# Substitutions in a minibinder against a LytTR family DNA-binding domain-containing protein

The target was a LytTR family DNA-binding domain-containing protein.

Target sequence: METAEIYYLESHGHKVLIHCKCQDITLRMTIPEALEQLPKRCFASPHKSYLVNMEHIVYATGTTVVLSSGNQLPISRRKRQEFNQSFNAYLGR

Starting binder sequence: MSEREKALVLIKSIIEFLGETSKETYRIIVESGGNLSEGEREEVDFKVNNIIHASKILVEEIKSL

This is the structural model for those sequences.
Amino acid sequence: METAEIYYLESHGHKVLIHCKCQDITLRMTIPEALEQLPKRCFASPHKSYLVNMEHIVYATGTTVVLSSGNQLPISRRKRQEFNQSFNAYLGR
Amino acid sequence: MSEREKALVLIKSIIEFLGETSKETYRIIVESGGNLSEGEREEVDFKVNNIIHASKILVEEIKSL
Repeated sequence: METAEIYYLESHGHKVLIHCKCQDITLRMTIPEALEQLPKRCFASPHKSYLVNMEHIVYATGTTVVLSSGNQLPISRRKRQEFNQSFNAYLGR
Repeated sequence: MSEREKALVLIKSIIEFLGETSKETYRIIVESGGNLSEGEREEVDFKVNNIIHASKILVEEIKSL
């Protein structure tokens, strides 16, 4: 699967739901395990339950990431600094 | 929801984001008296980069109408 097809990943217990343009895919894994298998330059975690493809971010506020799919995902206080650093680096490339 | 309606919803969201974020950026600059600390400069740079990126997406959404 090409990474451009992935909007974001969502944690559900021991499974991850991969939200894609055409269909959603469920795999038995964790967010950290998924990040190990994805291009780290393209994905960032705004919340422990989510992994977002920065290619599909329209904008990010202090609390919310808005994707081109129309989805809005939370940015947790714990993840905010690291997420903002990743997204800012992505924007500056 | 139709593709046109989806585009209009996103366009509205982007325009609102651009407006609010521009106001916040200006407020930081004014409150600093033009003497931005390192942290304030980083925040302003992030907001401006985000504005630039969101504006590019706005152009694409308008073209899709």

None of these binders was made or assayed, and all structures and binding effects are predictions.

## The helix 1 aromatic and the edge of helix 2

The first variant changed binder phenylalanine 17 to asparagine in helix 1, and the predicted effect was negative. The phenyl ring had rested against target Tyr59 and Thr61, whereas the smaller, polar asparagine reached only Tyr59. Binder Asn49 also lost contact with target Leu91. Reduced nonpolar coverage was a plausible cause, and the starting design remained the current lead.

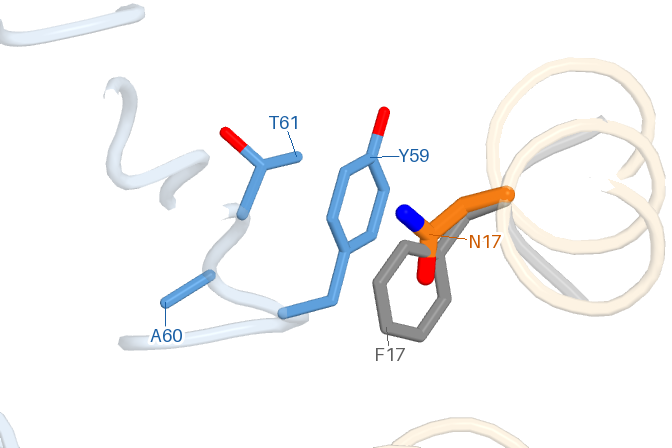
Phenylalanine 17 (gray) to asparagine (orange), with target Tyr59, Ala60 and Thr61 in blue. Dashes in these pictures mark polar contacts in a single prediction; only those that persist from model to model count as bonds in the text.

Changing aspartate 45 to glutamine in helix 2 improved the modelled interface. The substitution removed a negative charge, but neither side chain touched the target consistently, so the contacts did not explain the gain. This variant became the current lead, and Gln45 was carried forward.

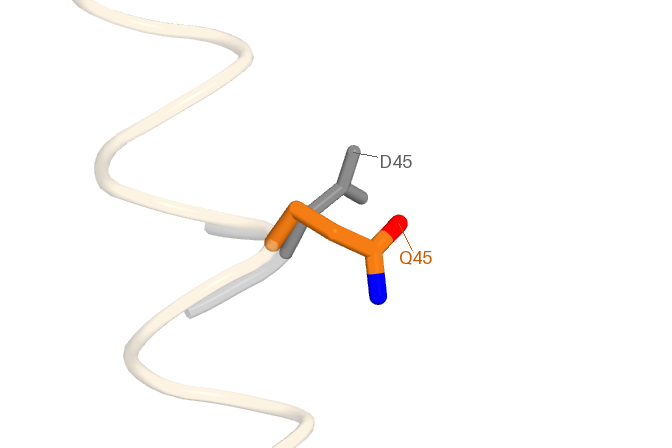
Aspartate 45 to glutamine, with no target residue near enough to be drawn.

## The rings of helix 2

Phenylalanine 46 to leucine, combined with histidine 53 to glutamine, had a negative predicted effect. Binder Phe46 had lain across Asn84, Phe87 and Asn88 of a target helix, and leucine kept the asparagines but missed Phe87. Binder His53 had hydrogen-bonded to the target backbone at Ile57 and touched Val58 and Leu91, of which glutamine retained only Leu91. Either the lost aromatic pairing or the lost histidine contacts could have been responsible.

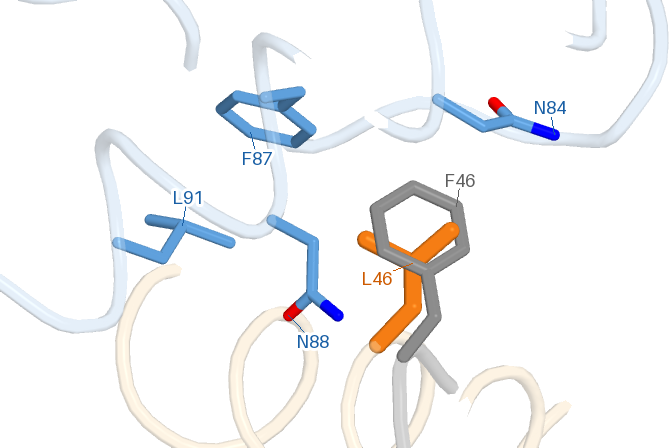
Phenylalanine 46 to leucine, beside target Asn84, Phe87, Asn88 and Leu91.

When the rings were exchanged, phenylalanine 46 to histidine and histidine 53 to phenylalanine, the modelled interface deteriorated sharply. The binder could not be placed reliably, leaving no new contacts to interpret. Chemically, the exchange made the partner of target Phe87 more polar and left position 53 without a side-chain hydrogen-bonding group.

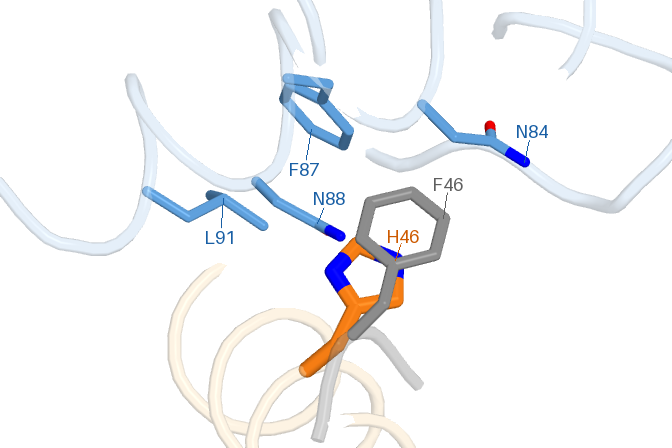
Phenylalanine 46 to histidine, with target Asn84, Phe87, Asn88 and Leu91.

## Around target Val58

The next variant paired isoleucine 14 to leucine in helix 1 with alanine 54 to serine in helix 2, and its predicted effect was strongly negative. Leucine met target Val58 and Tyr59 just as isoleucine had. Serine formed a hydrogen bond to the Val58 backbone, where alanine had only grazed the surface. Binder Ser13 gained contact with Tyr59, while binder His53 lost Val58. An added hydrogen bond was therefore no guarantee of a better design.

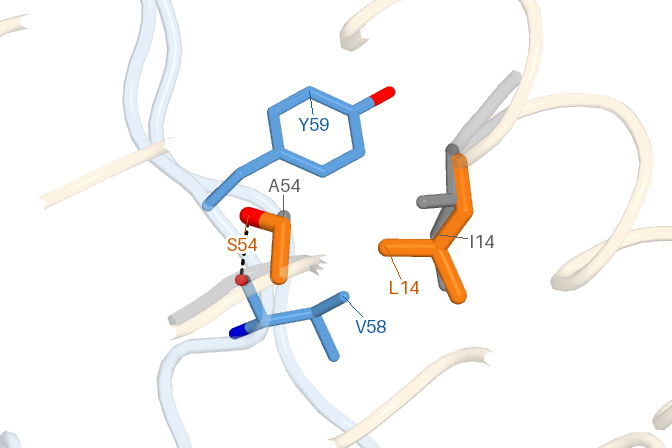
Isoleucine 14 to leucine and alanine 54 to serine, near target Val58 and Tyr59.

Shortening isoleucine 57 to valine in binder helix 2 left the modelled interface essentially unchanged. Both β-branched side chains lay against target Val58, suggesting that the extra carbon of isoleucine contributed little. The current lead kept isoleucine.

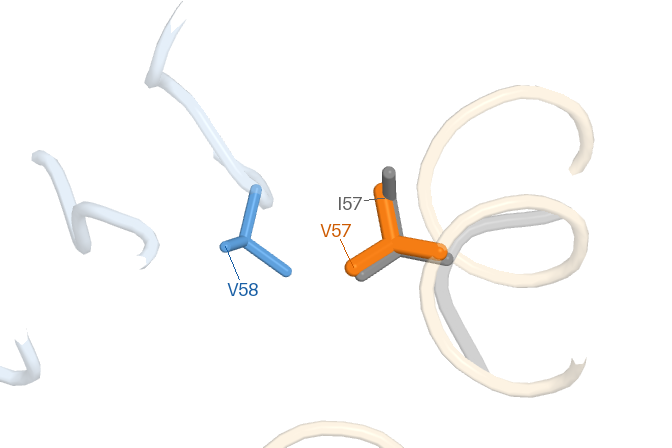
Binder isoleucine 57 to valine, next to target Val58.

## Across the target strand and helix

A large negative effect was predicted for serine 13 to leucine in helix 1 together with phenylalanine 46 to glutamate. Leucine could not reproduce the serine's hydrogen bond to target Tyr59 and only brushed Tyr59 and Gln72. Glutamate touched and hydrogen-bonded to target Asn88 but gave up Asn84 and Phe87. Both changes may have been mismatches, one removing a polar partner and the other bringing charge to a surface previously covered by a ring.

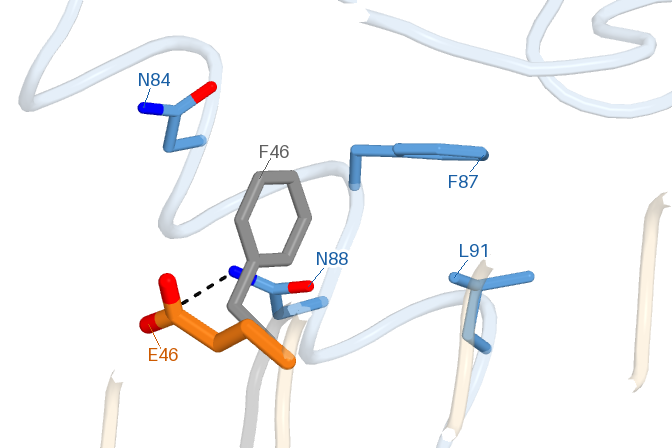
Phenylalanine 46 to glutamate, with target Asn84, Phe87, Asn88 and Leu91.

With phenylalanine 17 to tyrosine and histidine 53 to lysine, the modelled interface deteriorated markedly. Tyrosine preserved the contacts with target Tyr59 and Thr61. Lysine bonded to the target backbone at Glu55 and Ile57 and lay along Phe87 and Leu91, but left Val58. Binder Ala54 gained contact with Val58 and Tyr59, while binder Ile14 and Asn50 both lost Tyr59. The long, flexible lysine may have altered how the helices sat, although its role was not isolated.

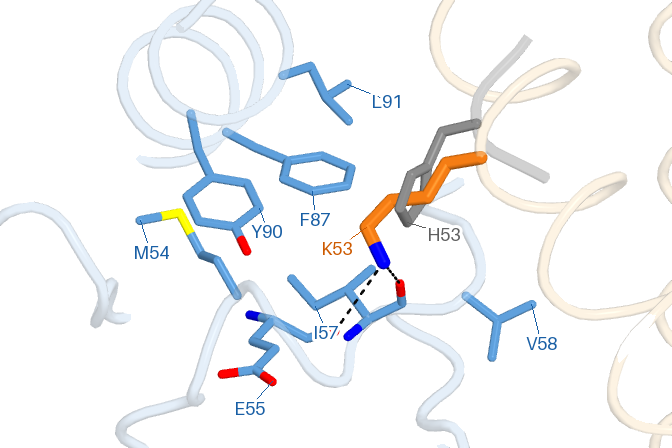
Histidine 53 to lysine, among target residues including Glu55, Ile57, Val58, Phe87 and Leu91.

Phenylalanine 46 to tyrosine was combined with alanine 54 to glutamate, and the predicted effect was strongly negative. No dependable binding arrangement emerged. The added hydroxyl might have crowded the target helix, or the larger, charged glutamate might have fitted poorly beside target Val58 and Tyr59, but no contacts were available to support either idea.

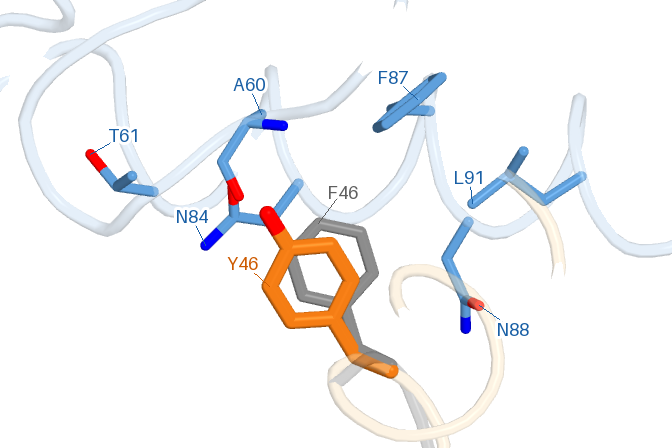
Phenylalanine 46 to tyrosine, laid onto the earlier design's pose, with target Ala60, Thr61, Asn84, Phe87, Asn88 and Leu91.

Substituting serine 13 to threonine and, in helix 2, asparagine 50 to serine caused a large deterioration in the modelled interface. Threonine touched target Tyr59 but, despite its hydroxyl, made no hydrogen bond. Binder Asn50 had contacted Tyr59 and bonded to the backbone of target Ala60, whereas serine, apparently too short, only skimmed Ala60, Phe87 and Leu91. Binder Ile14 also lost Tyr59, and binder His53 lost Val58.

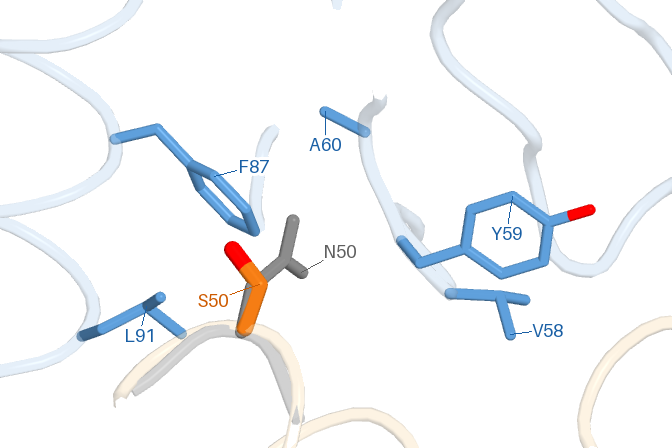
Asparagine 50 to serine, with target Val58, Tyr59, Ala60, Phe87 and Leu91.

For isoleucine 14 to phenylalanine with histidine 53 to phenylalanine, the predicted effect was strongly negative. Both original residues had touched target Val58, and the variant's placement was too uncertain to assign contacts. Excess bulk or loss of the histidine's backbone hydrogen bond could have contributed. Both variants carrying Phe53 had now fared badly, though each contained another substitution.

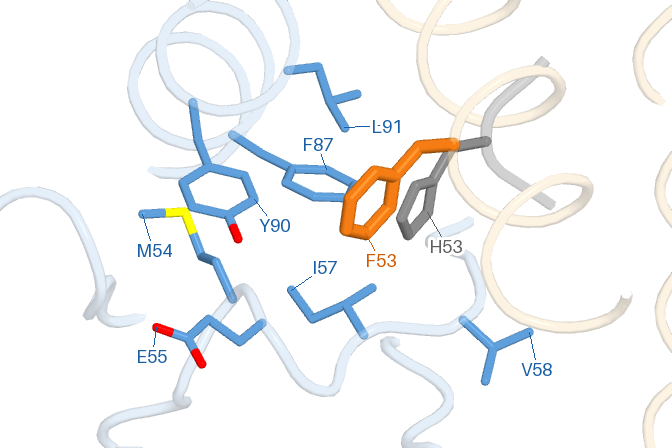
Histidine 53 to phenylalanine, among target residues including Ile57, Val58, Phe87, Tyr90 and Leu91.

## The face of helix 1

Isoleucine 14 to leucine was then examined alone, and the modelled interface deteriorated sharply. Leucine still touched target Val58 and Tyr59, but on the other binder helix Asn49 lost target Leu91 and His53 lost Val58. Because these side chains are isomers, shape was the likely issue, with the β-branch perhaps helping to seat both helices. This substitution could also have accounted for the earlier result with Ser54.

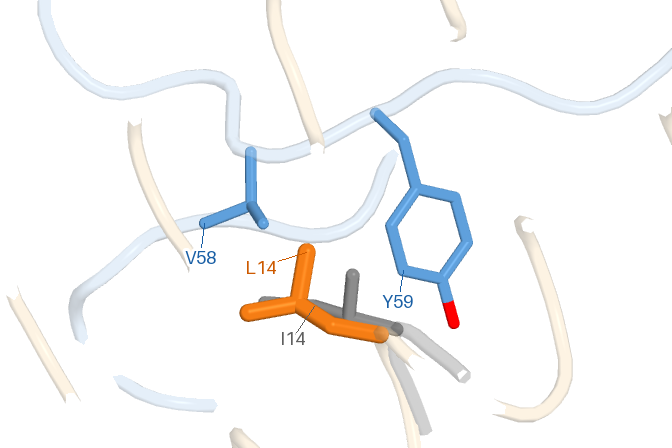
Isoleucine 14 to leucine, beside target Val58 and Tyr59.

Leucine 10 to phenylalanine and serine 13 to methionine together gave a large negative predicted effect. Binder Leu10 had leaned on target Val58, while the phenyl ring made only glancing contact with Leu67 and Ser68. Methionine traded the hydrogen bond to target Tyr59 for marginal contacts with Tyr59, Val66 and Gln72. Neither of the larger hydrophobic groups appeared to find a snug site.

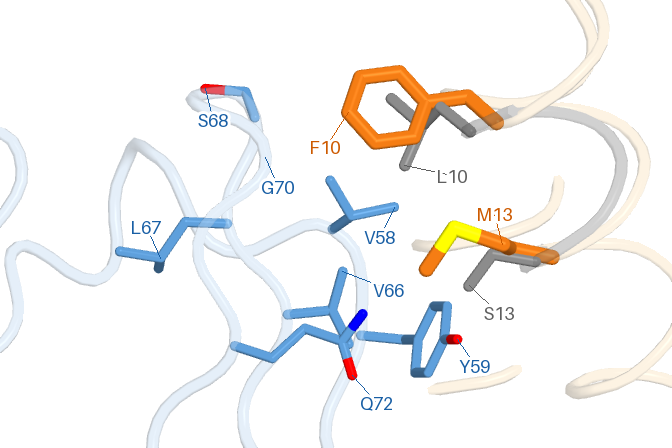
Leucine 10 to phenylalanine and serine 13 to methionine, with target residues including Val58, Tyr59, Val66, Leu67, Ser68 and Gln72.

In the variant carrying phenylalanine 17 to tyrosine and isoleucine 57 to valine, the modelled interface deteriorated. Tyrosine kept target Tyr59 and Thr61 and valine kept Val58, although binder Asn50 no longer touched Tyr59. Since the valine alone had been neutral, the added hydroxyl was the likelier cause, but the contacts did not establish why.

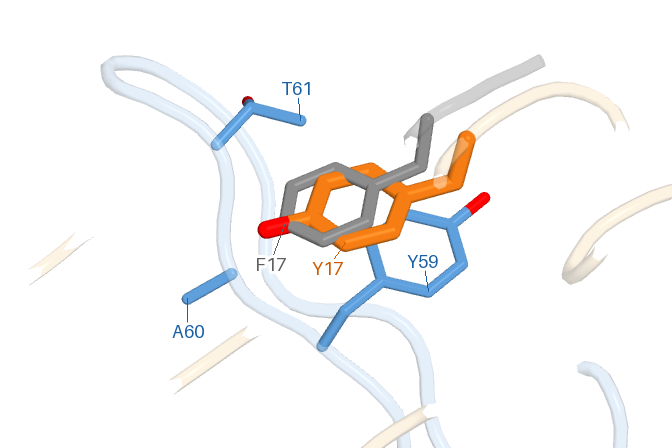
Phenylalanine 17 to tyrosine, near target Tyr59, Ala60 and Thr61.

Phenylalanine 17 to leucine, accompanied by isoleucine 57 to lysine, had a strongly negative predicted effect. The complex could not be modelled with confidence. The pair removed the ring beside target Tyr59 and put a charge on a position facing the nonpolar Val58, and either might have been costly. The current lead still differed from the start only by Gln45.

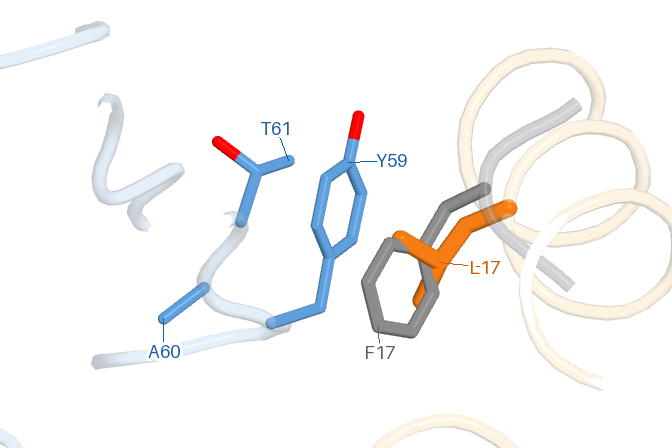
Phenylalanine 17 to leucine, with target Tyr59, Ala60 and Thr61.

## The polar residues of helix 2

With asparagine 49 to arginine and histidine 53 to asparagine, the modelled interface improved greatly. Binder Asn49 had hydrogen-bonded to target Asn88 and touched Leu91. The longer arginine kept those interactions, added a bond to the Asn88 backbone and reached Gly92. Binder Asn53 preserved the histidine's bond to the target Ile57 backbone and its contact with Leu91, and it now bonded to the Val58 backbone instead of resting against that residue.

Nearby, binder Ala54 gained contact with target Tyr59 as Asn50 lost it. Better hydrogen bonding to the target backbone plausibly drove the gain, though the credit could not be divided between the substitutions. Both were carried forward in the current lead.

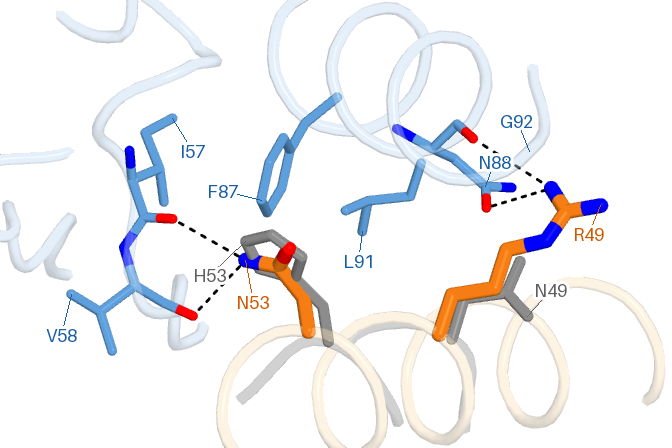
Histidine 53 to asparagine and asparagine 49 to arginine, with target Ile57, Val58, Phe87, Asn88, Leu91 and Gly92.

On that background, asparagine 50 to glutamine and isoleucine 57 to valine had a positive predicted effect. Glutamine retained the hydrogen bond to the target Ala60 backbone and, being a methylene longer, also reached Phe87. Valine stayed against target Val58. Binder Leu10 gained target Ser68, while binder Phe17 lost Thr61 and binder Ala54 lost Tyr59. Glutamine was the likelier contributor, although the valine had been shown to be neutral only in an earlier design. This variant became the current lead.

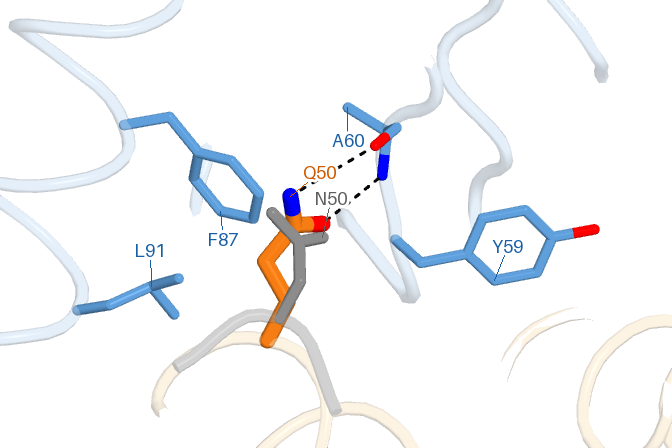
Asparagine 50 to glutamine, with target Tyr59, Ala60, Phe87 and Leu91.

## The whole interface

The best design overall carried Gln45, Arg49, Gln50, Asn53 and Val57. Its interface was predicted with confidence and was greatly improved over that of the starting design.

Final binder sequence: MSEREKALVLIKSIIEFLGETSKETYRIIVESGGNLSEGEREEVQFKVRQIINASKVLVEEIKSL

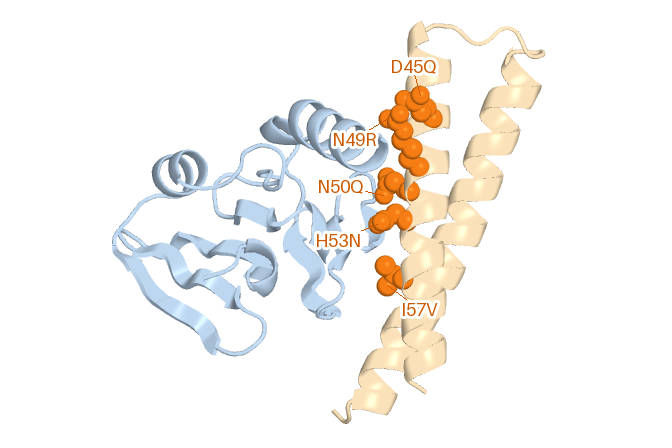
The final complex, with the target in pale blue, the binder in pale orange and the side chains that differ from the start as orange spheres.

The predictions favored a binder that bridged the target strand at Val58 to Ala60 and the target helix at Asn84 to Gly92. On binder helix 2, this meant a phenyl ring at position 46 against target Asn84, Phe87, Asn88 and Leu91, followed by polar side chains of suitable length to bond to the target backbone. Arginine at 49 served Asn88, glutamine at 50 served Ala60, and asparagine at 53 served Ile57 and Val58. Position 57 accepted valine or isoleucine against Val58, and glutamine was preferred to aspartate at 45 despite making no steady contact.

On helix 1, the predictions favored serine at 13 to hydrogen-bond to target Tyr59, β-branched isoleucine at 14 against Val58, and phenylalanine at 17 against Tyr59, with leucine retained at 10 beside Ser68. The clearest substitutions to avoid were leucine at 14 and asparagine at 17, each unfavorable alone. Paired substitutions argued less directly against tyrosine at 17, bulkier groups at 10 and 13, replacing Phe46, shortening residue 50, glutamine, lysine or phenylalanine at 53, and charges at 54 or 57.